The starting design was a 120-residue nanobody that sat against a largely hydrophobic stretch of β-sheet on its target, the tRNA-splicing endonuclease of Methanothermobacter thermautotrophicus.

Target sequence, possibly a single domain of the enzyme: MRVEGQLGDEVVTIKATSIARRLHGKSHYGKMYEDRLQLSLIEAAYLMERGKLKLMKDDDEVSPEEFISLLGERGLYSKYLVYRDLRNRGYIVKTGFKYGAEFRLYERGGAPGRTHSAYLVRVISENDTIHALDFSSYVRVAHGVNKKLLMAFLDDEEDITYYLVDWIRP

Starting nanobody: EVQLVESGGGVVQPGRSLRLSCAASGFTISDYHMHWVRQAPGKGLEWIGNIQPSGKTFYNPSLKSLVTISRDDSTNTLYLQMNSLRAEDTAIYYCARFKESGGIVHPDYWGKGTLVTVSS

In silico complex, binder last:
């Protein structure tokens, strides 16, 4: 059973049905409003891959291939791969935007409203267009919010390695 | 016993190149993720790059055109080649061994560092 989502410029919107509320309430996808569930493009791509979301632009269905191409054009494909890998490993993955990070991550069994997120996640790959960033700044931000920093390195074979980075004085 | 010993630091003129070495003992360097990190005076740690067991390398995007990481398995030594040195490259340079545990790679040993001073 797939829910239907409407593709906007920056988000995918799903009507607030019982299925949409369960996606948010049990698996913590997106942001839930009274009348809708808003998904990031990355979250939508993951739910499409899992067979849970049918994506529409107005009256036309958007195929998975078309949407992945859109992610590529937006510089989001590397972030999607990391998101997918973390979700497939059983983590709850939320935006890290207010911390200047790609994601914030809960431990397995943790969730918003029950625990605090444990990690901030930064994504590095050769295909990213993000600015080179001060490593110490990332560690300082994570420390300031009592989280650890994971650096997710994506290679050209789409393999992902996660490096835990602590503020360790030599 | 695990040891990491950096060498090759010193005073160099701007525009010159410098190669740092990190001699590893007590383990096989190609079995681990090896990283270079630097700390400029009064600043925090800045990640330079790494070399994975596979031989693949990743770099801080701000430094990618200026540095190269390599290793020589026959001498168990990690290298950092730095080109077109500038005053802002003045720092203590550390090598670090990272170990995979539970699907996450984390540091477990650090060298003591070697000082590079870029001064005219």
């Amino acid at each position: 059973m797939r829910v239907e989502g409407q593709l906007g410029d920056e988000v995918v919107t799903i009507k607030a049905t019982s299925i949409a509320r369960r996606l948010h309430g049990k698996s913590h996808y997106g942001k839930m409003y009274e009348d809708r569930l808003q998904l990031s493009l990355i979250e939508a791509a993951y739910l499409m891959e899992r067979g849970k979301l049918k994506l529409m632009k107005d009256d036309d269905e958007v195929s998975p291939e078309e949407f992945i191409s859109l992610l590529g054009e937006r510089g989001l494909y590397s972030k999607y791969l990391v998101y997918r890998d973390l979700r497939n490993r059983g983590y709850i993955v939320k935006t890290g935007f207010k911390y200047g990070a790609e994601f914030r991550l809960y431990e397995r069994g943790g969730a918003p409203g029950r625990t605090h997120s444990a990690y901030l996640v930064r994504v590095i790959s050769e295909n990213d267009t993000i600015h080179a960033l001060d490593f110490s700044s990332y560690v300082r931000v994570a420390h300031g919010v009592n989280k650890k920093l994971l650096m997710a390195f994506l290679d050209d074979e789409e393999d992902i390695t996660y490096y835990l980075v602590d503020w360790i004085r030599p | 016993e695990v040891q990491l010993v950096e060498s090759g630091g010193g005073v160099v003129q701007p525009g010159r190149s410098l190669r740092l070495s990190c001699a590893a003992s007590g383990f096989t360097i190609s079995d681990y993720h090896m990283h270079w990190v630097r700390q400029a005076p009064g600043k925090g740690l800045e990640w330079i790059g790494n070399i994975q067991p596979s031989g693949k390398t990743f770099y801080n995007p701000s430094l990618k055109s200026l540095v190269t990481i390599s290793r020589d398995d026959s001498t168990n030594t990690l290298y950092l080649q730095m080109n077109s040195l500038r005053a802002e490259d003045t720092a203590i340079y550390y090598c670090a061994r990272f170990k995979e545990s539970g699907g996450i790679v984390h540091p477990d040993y650090w060298g003591k560092g070697t000082l590079v001073t870029v001064s005219s």

Every structure and every change in binding described here was predicted by computation, and none was measured.

The nanobody's CDR3 lay along a target strand, with its Val105 forming backbone hydrogen bonds to the target's Tyr162 and Leu164. Between those two, the target's Tyr163 was surrounded by the binder's His33, His35, Asn50, Gln52 and Phe98. Framework residue Trp47 rested on the target's Phe135 and Phe153, while Lys56 of CDR2 formed salt bridges with the target's Asp155 and Glu157. Each round modified the best design so far, called the parent, and was judged against it.

Round 1 made the replacement F58L in CDR2, and the variant underperformed the parent in silico. The phenylalanine had lain against the target's Phe153, Leu154 and Asp155. The leucine variant could not be placed reliably on the target, so its contacts were unknown. A smaller side chain may have covered that patch less well, and Phe58 stayed.

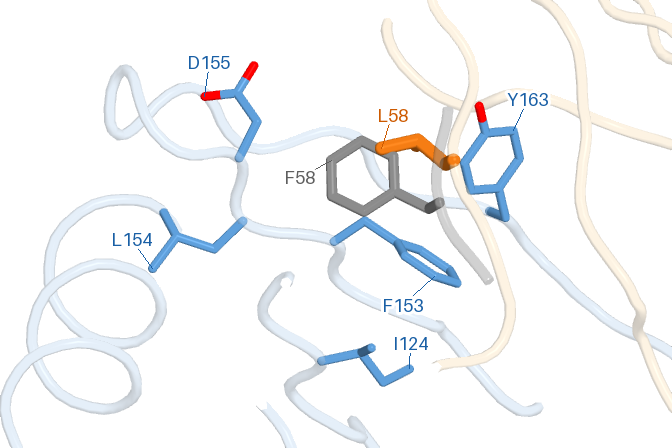
F58L is shown near the target's Phe153, Leu154 and Asp155, with the old side chain in gray, the new one in orange and target residues in blue. The close-ups each come from a single predicted structure, whose polar contacts are dashed; some don't hold up in repeat predictions, and the text doesn't count them.

Round 2 brought H35W to CDR1, and this design outperformed the parent in silico by a wide margin. Histidine had touched only the target's Tyr163. Tryptophan kept that contact and also reached Phe135, Phe153, Val165 and Trp167. These target residues formed an aromatic and aliphatic patch, and the broad indole ring probably buried nonpolar surface that the smaller, more polar histidine had left uncovered. The variant became the parent.

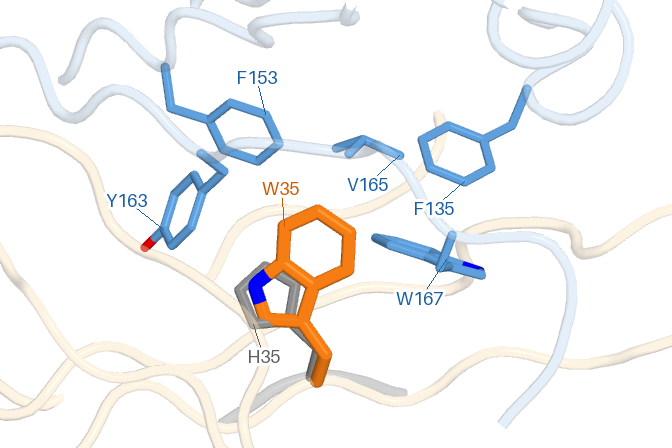
H35W is shown among the target's Phe135, Phe153, Tyr163, Val165 and Trp167.

In round 3, F58Y underperformed in silico. Tyrosine still lay on the target's Phe153, Leu154 and Asp155 and added a hydrogen bond to the Asp155 backbone, but it lost the contact with the target's Glu126 that Phe58 made in this parent. The binder's Trp35 also slipped off the target's Phe153, although the framework gained contacts. A hydroxyl must shed water to enter an interface, and the new bond may not have repaid that cost. Phe58 was retained.

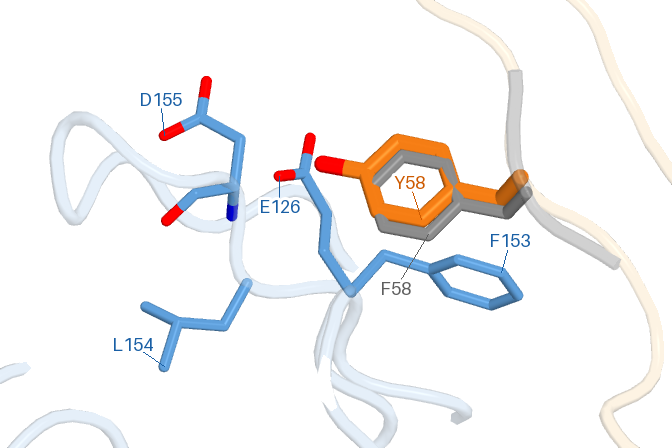
F58Y is shown beside the target's Glu126, Phe153, Leu154 and Asp155.

Round 4 paired V105L with P107I in CDR3, and together they outperformed the parent in silico. The binder's Leu105 preserved the backbone hydrogen bonds to the target's Tyr162 and Leu164 and still leaned on Tyr163. Its Ile107 touched the target's Trp167, as proline had, while its Asn50 lost a hydrogen bond to the target's Tyr163.

With no new partners, the contacts did not explain the gain. The larger aliphatic side chains may have fitted more snugly, or removing proline may have relaxed the loop. Neither replacement could be credited alone, and both were carried forward.

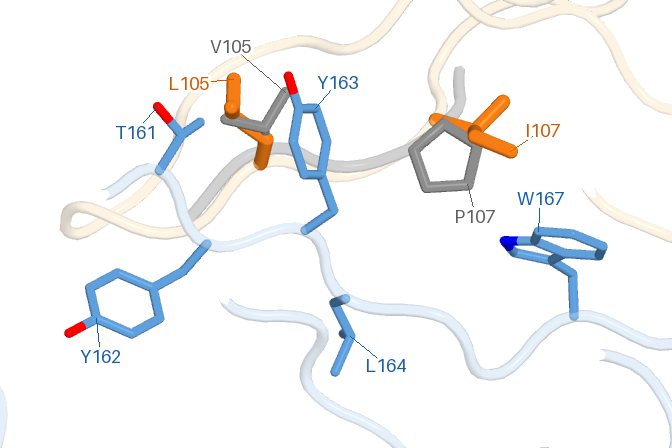
V105L and P107I are shown with the target's Tyr162, Tyr163, Leu164 and Trp167.

Round 5 introduced G103W in CDR3, which slightly outperformed the parent in silico. Glycine had offered only a backbone hydrogen bond to the target's Arg89. In its place, tryptophan settled against the target's Leu86, Arg89, Tyr91, Leu150 and Tyr162 and hydrogen-bonded to Tyr91. An indole suits such a site because it combines a large nonpolar face with a hydrogen-bond donor. The benefit was small for so much new contact, perhaps because glycine's backbone bond and flexibility were given up. Trp103 joined the parent.

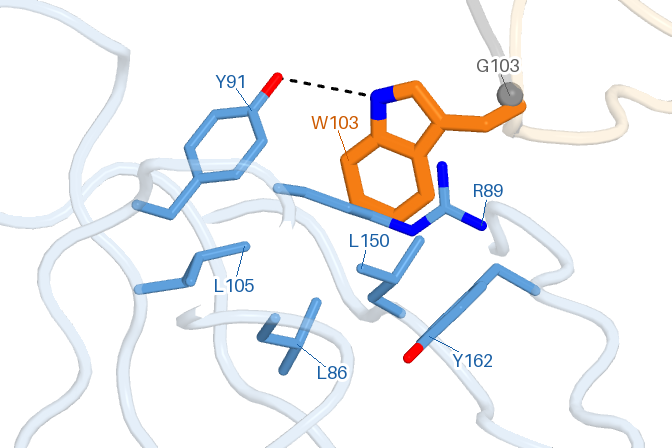
G103W is shown with the target's Leu86, Arg89, Tyr91, Leu150 and Tyr162.

With N50F in CDR2, the design of round 6 performed about as well as the parent in silico. Asn50 by then only grazed the target's Phe153 and Tyr163, whereas phenylalanine pressed against both. Elsewhere some polar contacts formed, but the binder's Trp35 lost the target's Val165 and its Lys56 lost the target's Asp155. Gains and losses may have cancelled, and the replacement was not kept.

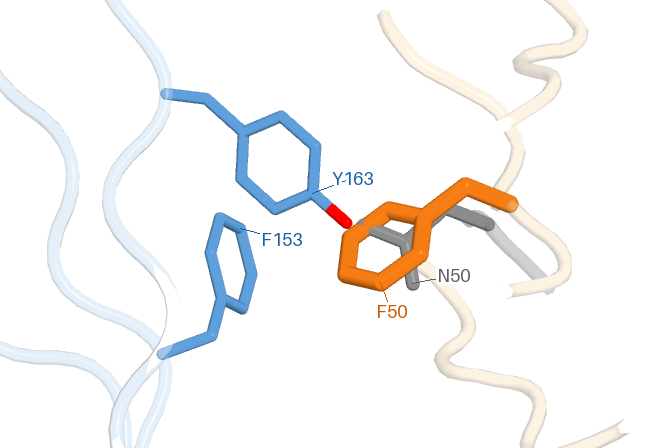
N50F is shown next to the target's Phe153 and Tyr163.

Round 7 combined two reversions, W35H and W103G, and the result underperformed heavily in silico. His35 touched only the target's Tyr163, giving up Phe135, Phe153 and Val165. Gly103 merely brushed the target's Arg89 and Tyr162. Polar contacts gained elsewhere apparently could not make up for uncovering both patches. This round did not separate the two effects, though the earlier single replacements suggested that position 35 mattered more. Both tryptophans remained in the parent.

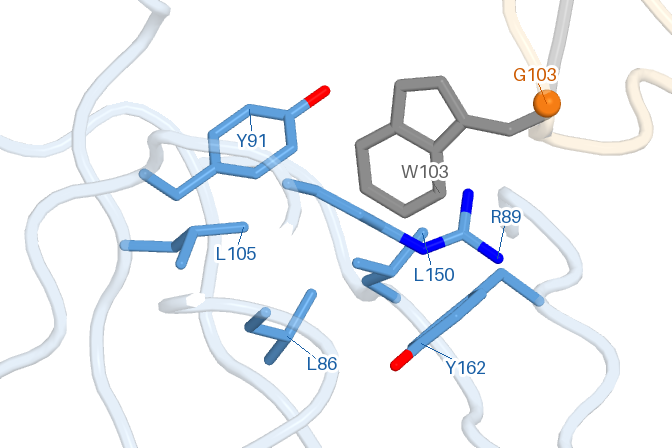
W103G is shown facing the target's Leu86, Arg89, Tyr91, Leu150 and Tyr162.

Round 8 tested N50M, which came out roughly level with the parent in silico. Like phenylalanine, methionine turned a glancing approach to the target's Phe153 and Tyr163 into firm contact, but the binder's Trp35 lost its own contact with Phe153. One reading was that positions 35 and 50 shared a surface that was already well covered. Asn50 stayed.

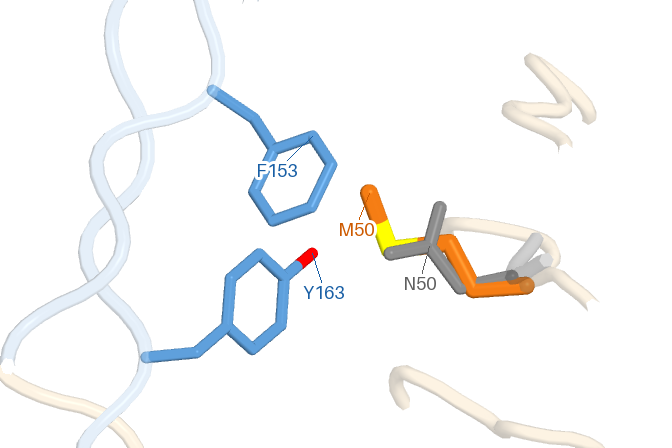
N50M is shown alongside the target's Phe153 and Tyr163.

In round 9, W103V and H106M together slightly underperformed in silico. Val103 still touched the target's Arg89 and Tyr162 but no longer reached Leu86, Tyr91 or Leu150, and the hydrogen bond to Tyr91 was gone. Met106 rested on the target's Leu164 just as histidine had. The shorter side chain at 103 was the likelier cause, although the pairing left that unproven. Neither replacement was adopted.

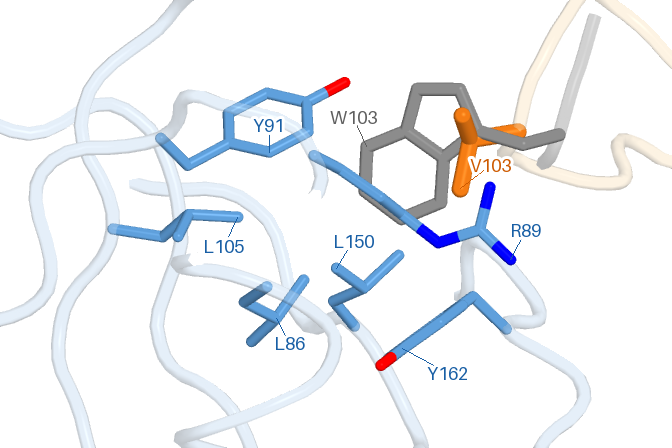
W103V is shown with the target's Leu86, Arg89, Tyr91, Leu150 and Tyr162.

Round 10 made W103Y alone, and the design underperformed the parent in silico. Tyrosine kept contact with the target's Arg89, Tyr91 and Tyr162, including a hydrogen bond to Tyr91, but missed Leu86 and Leu150. The binder's Lys56 also traded its salt bridges with the target's Asp155 and Glu157 for one with Glu126. Losing the leucines may have contributed, but it did not explain why tyrosine cost more than glycine or valine, which missed them too. The parent kept Trp103.

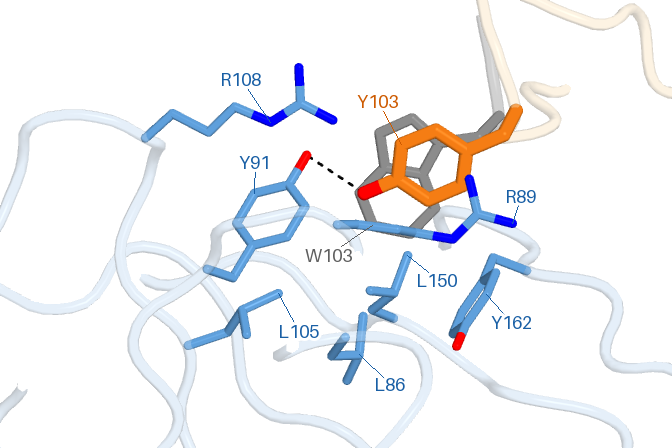
W103Y is shown amid the target's Leu86, Arg89, Tyr91, Arg108, Leu150 and Tyr162.

Round 11 tried N50Y, with essentially no change in silico. Tyrosine made the close contact with the target's Phe153 and Tyr163 that asparagine lacked. Among the shifts elsewhere, the binder's Leu45 gained backbone hydrogen bonds, while it and framework Trp110 came away from the target's Trp167. Extra contact at position 50 again brought no predicted advantage, and the parent stood.

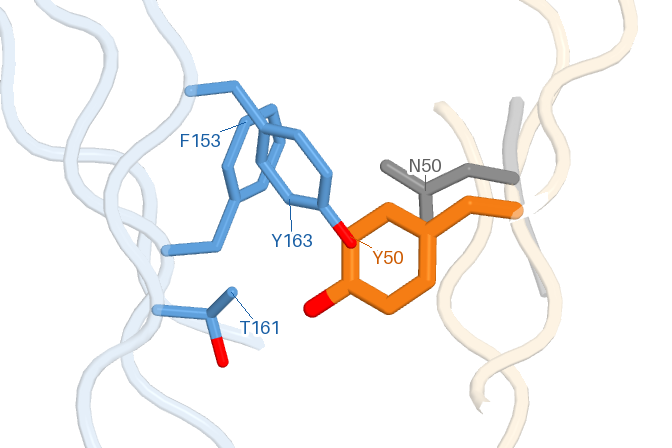
N50Y is shown near the target's Phe153, Thr161 and Tyr163.

The replacement in round 12 was W35L, and it underperformed in silico. Tryptophan had spanned the target's Phe135, Phe153, Tyr163 and Val165, whereas leucine only skimmed Trp167. The binder's Trp47 picked up the target's Tyr163 and Val165, but its Lys56 lost salt bridges. Since both histidine and leucine fell short here, the site seemed to need a side chain that was large as well as hydrophobic. Trp35 was retained.

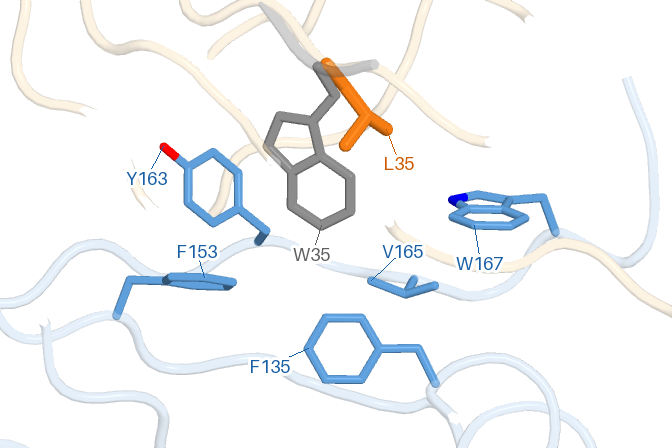
W35L is shown with the target's Phe135, Phe153, Tyr163, Val165 and Trp167.

Round 13 placed Q52F in CDR2, and the variant roughly matched the parent in silico. Glutamine had hydrogen-bonded to the target's Thr161 and Tyr163, while phenylalanine simply lay against Thr161. The binder's Asn50 regained its hydrogen bond to the target's Tyr163, which may have offset part of the loss. Gln52 stayed, although its hydrogen bonds appeared replaceable.

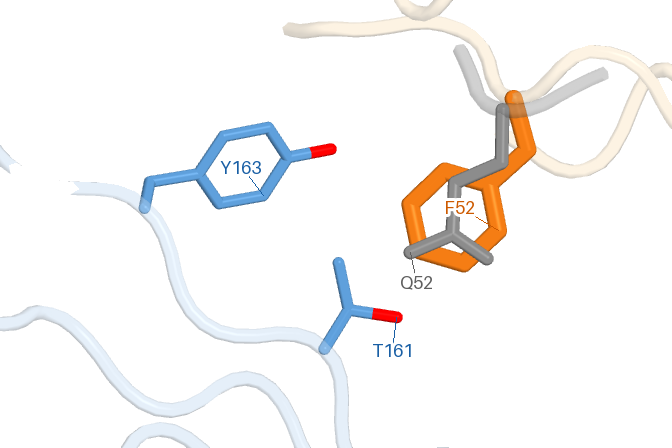
Q52F is shown beside the target's Thr161 and Tyr163.

In round 14, W103M was about on a par with the parent in silico. Methionine reached the target's Leu86, Arg89, Tyr91 and Tyr162, without the Leu150 contact or the hydrogen bond to Tyr91. Tyrosine had kept that bond and still done worse, so a nonpolar reach toward Leu86, which only tryptophan and methionine achieved, seemed more useful than the bond or an aromatic ring. Trp103 remained.

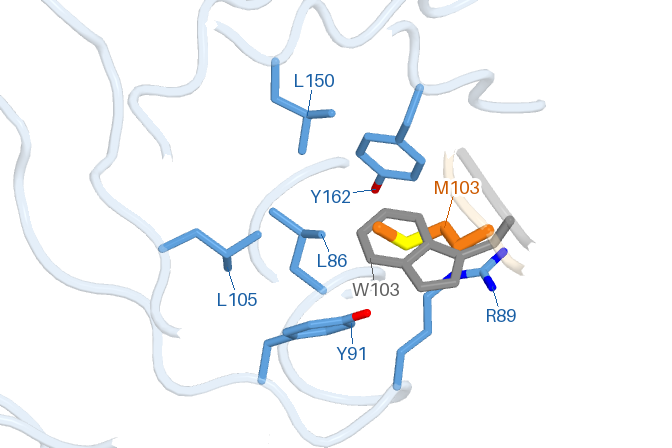
W103M is shown among the target's Leu86, Arg89, Tyr91, Leu150 and Tyr162.

Round 15 made S101V in CDR3, and the design outperformed the parent in silico by a slight margin. Neither serine nor valine touched the target consistently, so the contacts offered no explanation. A β-branched residue restricts the backbone and might have steadied the loop, but that was conjecture. Val101 was kept.

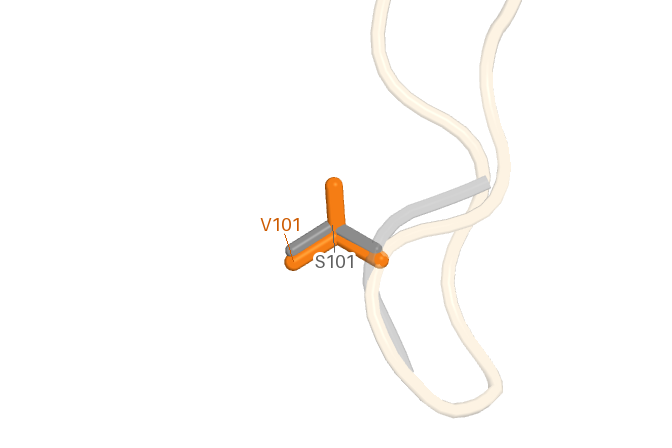
S101V is shown with no target residue near enough to be drawn.

The best design overall carried H35W, S101V, G103W, V105L and P107I. It far outperformed the starting nanobody in silico, and its interface was predicted with confidence.

Final nanobody: EVQLVESGGGVVQPGRSLRLSCAASGFTISDYHMWWVRQAPGKGLEWIGNIQPSGKTFYNPSLKSLVTISRDDSTNTLYLQMNSLRAEDTAIYYCARFKEVGWILHIDYWGKGTLVTVSS

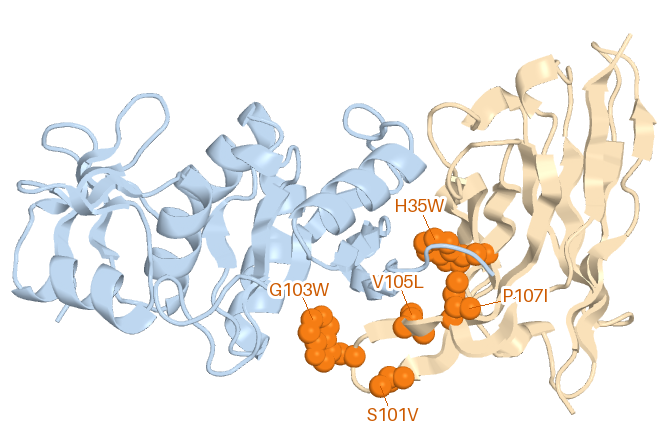
The whole final complex is shown with the target in pale blue, the binder in pale orange and the side chains that differ from the start as orange spheres.

Above all, the predictions favored a large aromatic side chain at binder position 35, where tryptophan covered the target's Phe135, Phe153, Tyr163, Val165 and Trp167. They also favored phenylalanine at 58 and, more modestly, a long, mostly nonpolar residue at 103, either tryptophan or methionine, that reached the target's Leu86. Leucine at 105 and isoleucine at 107 were favored as a pair, with the CDR3 backbone still bonded to the target's Tyr162 and Leu164, and valine at 101 added a little. Around this core, the binder's His33 and Phe98 held the target's Tyr163, its Lys56 faced an acidic patch, and its framework Leu45, Trp47 and Trp110 added hydrophobic contact, though none of these was varied.

The predictions disfavored histidine or leucine at 35, leucine or tyrosine at 58, and tyrosine or, less clearly, a short side chain at 103. Bulkier residues at 50 and 52 earned nothing. On this target, predicted binding seemed to depend more on covering exposed hydrophobic patches than on adding hydrogen bonds or crowding surface that was already covered.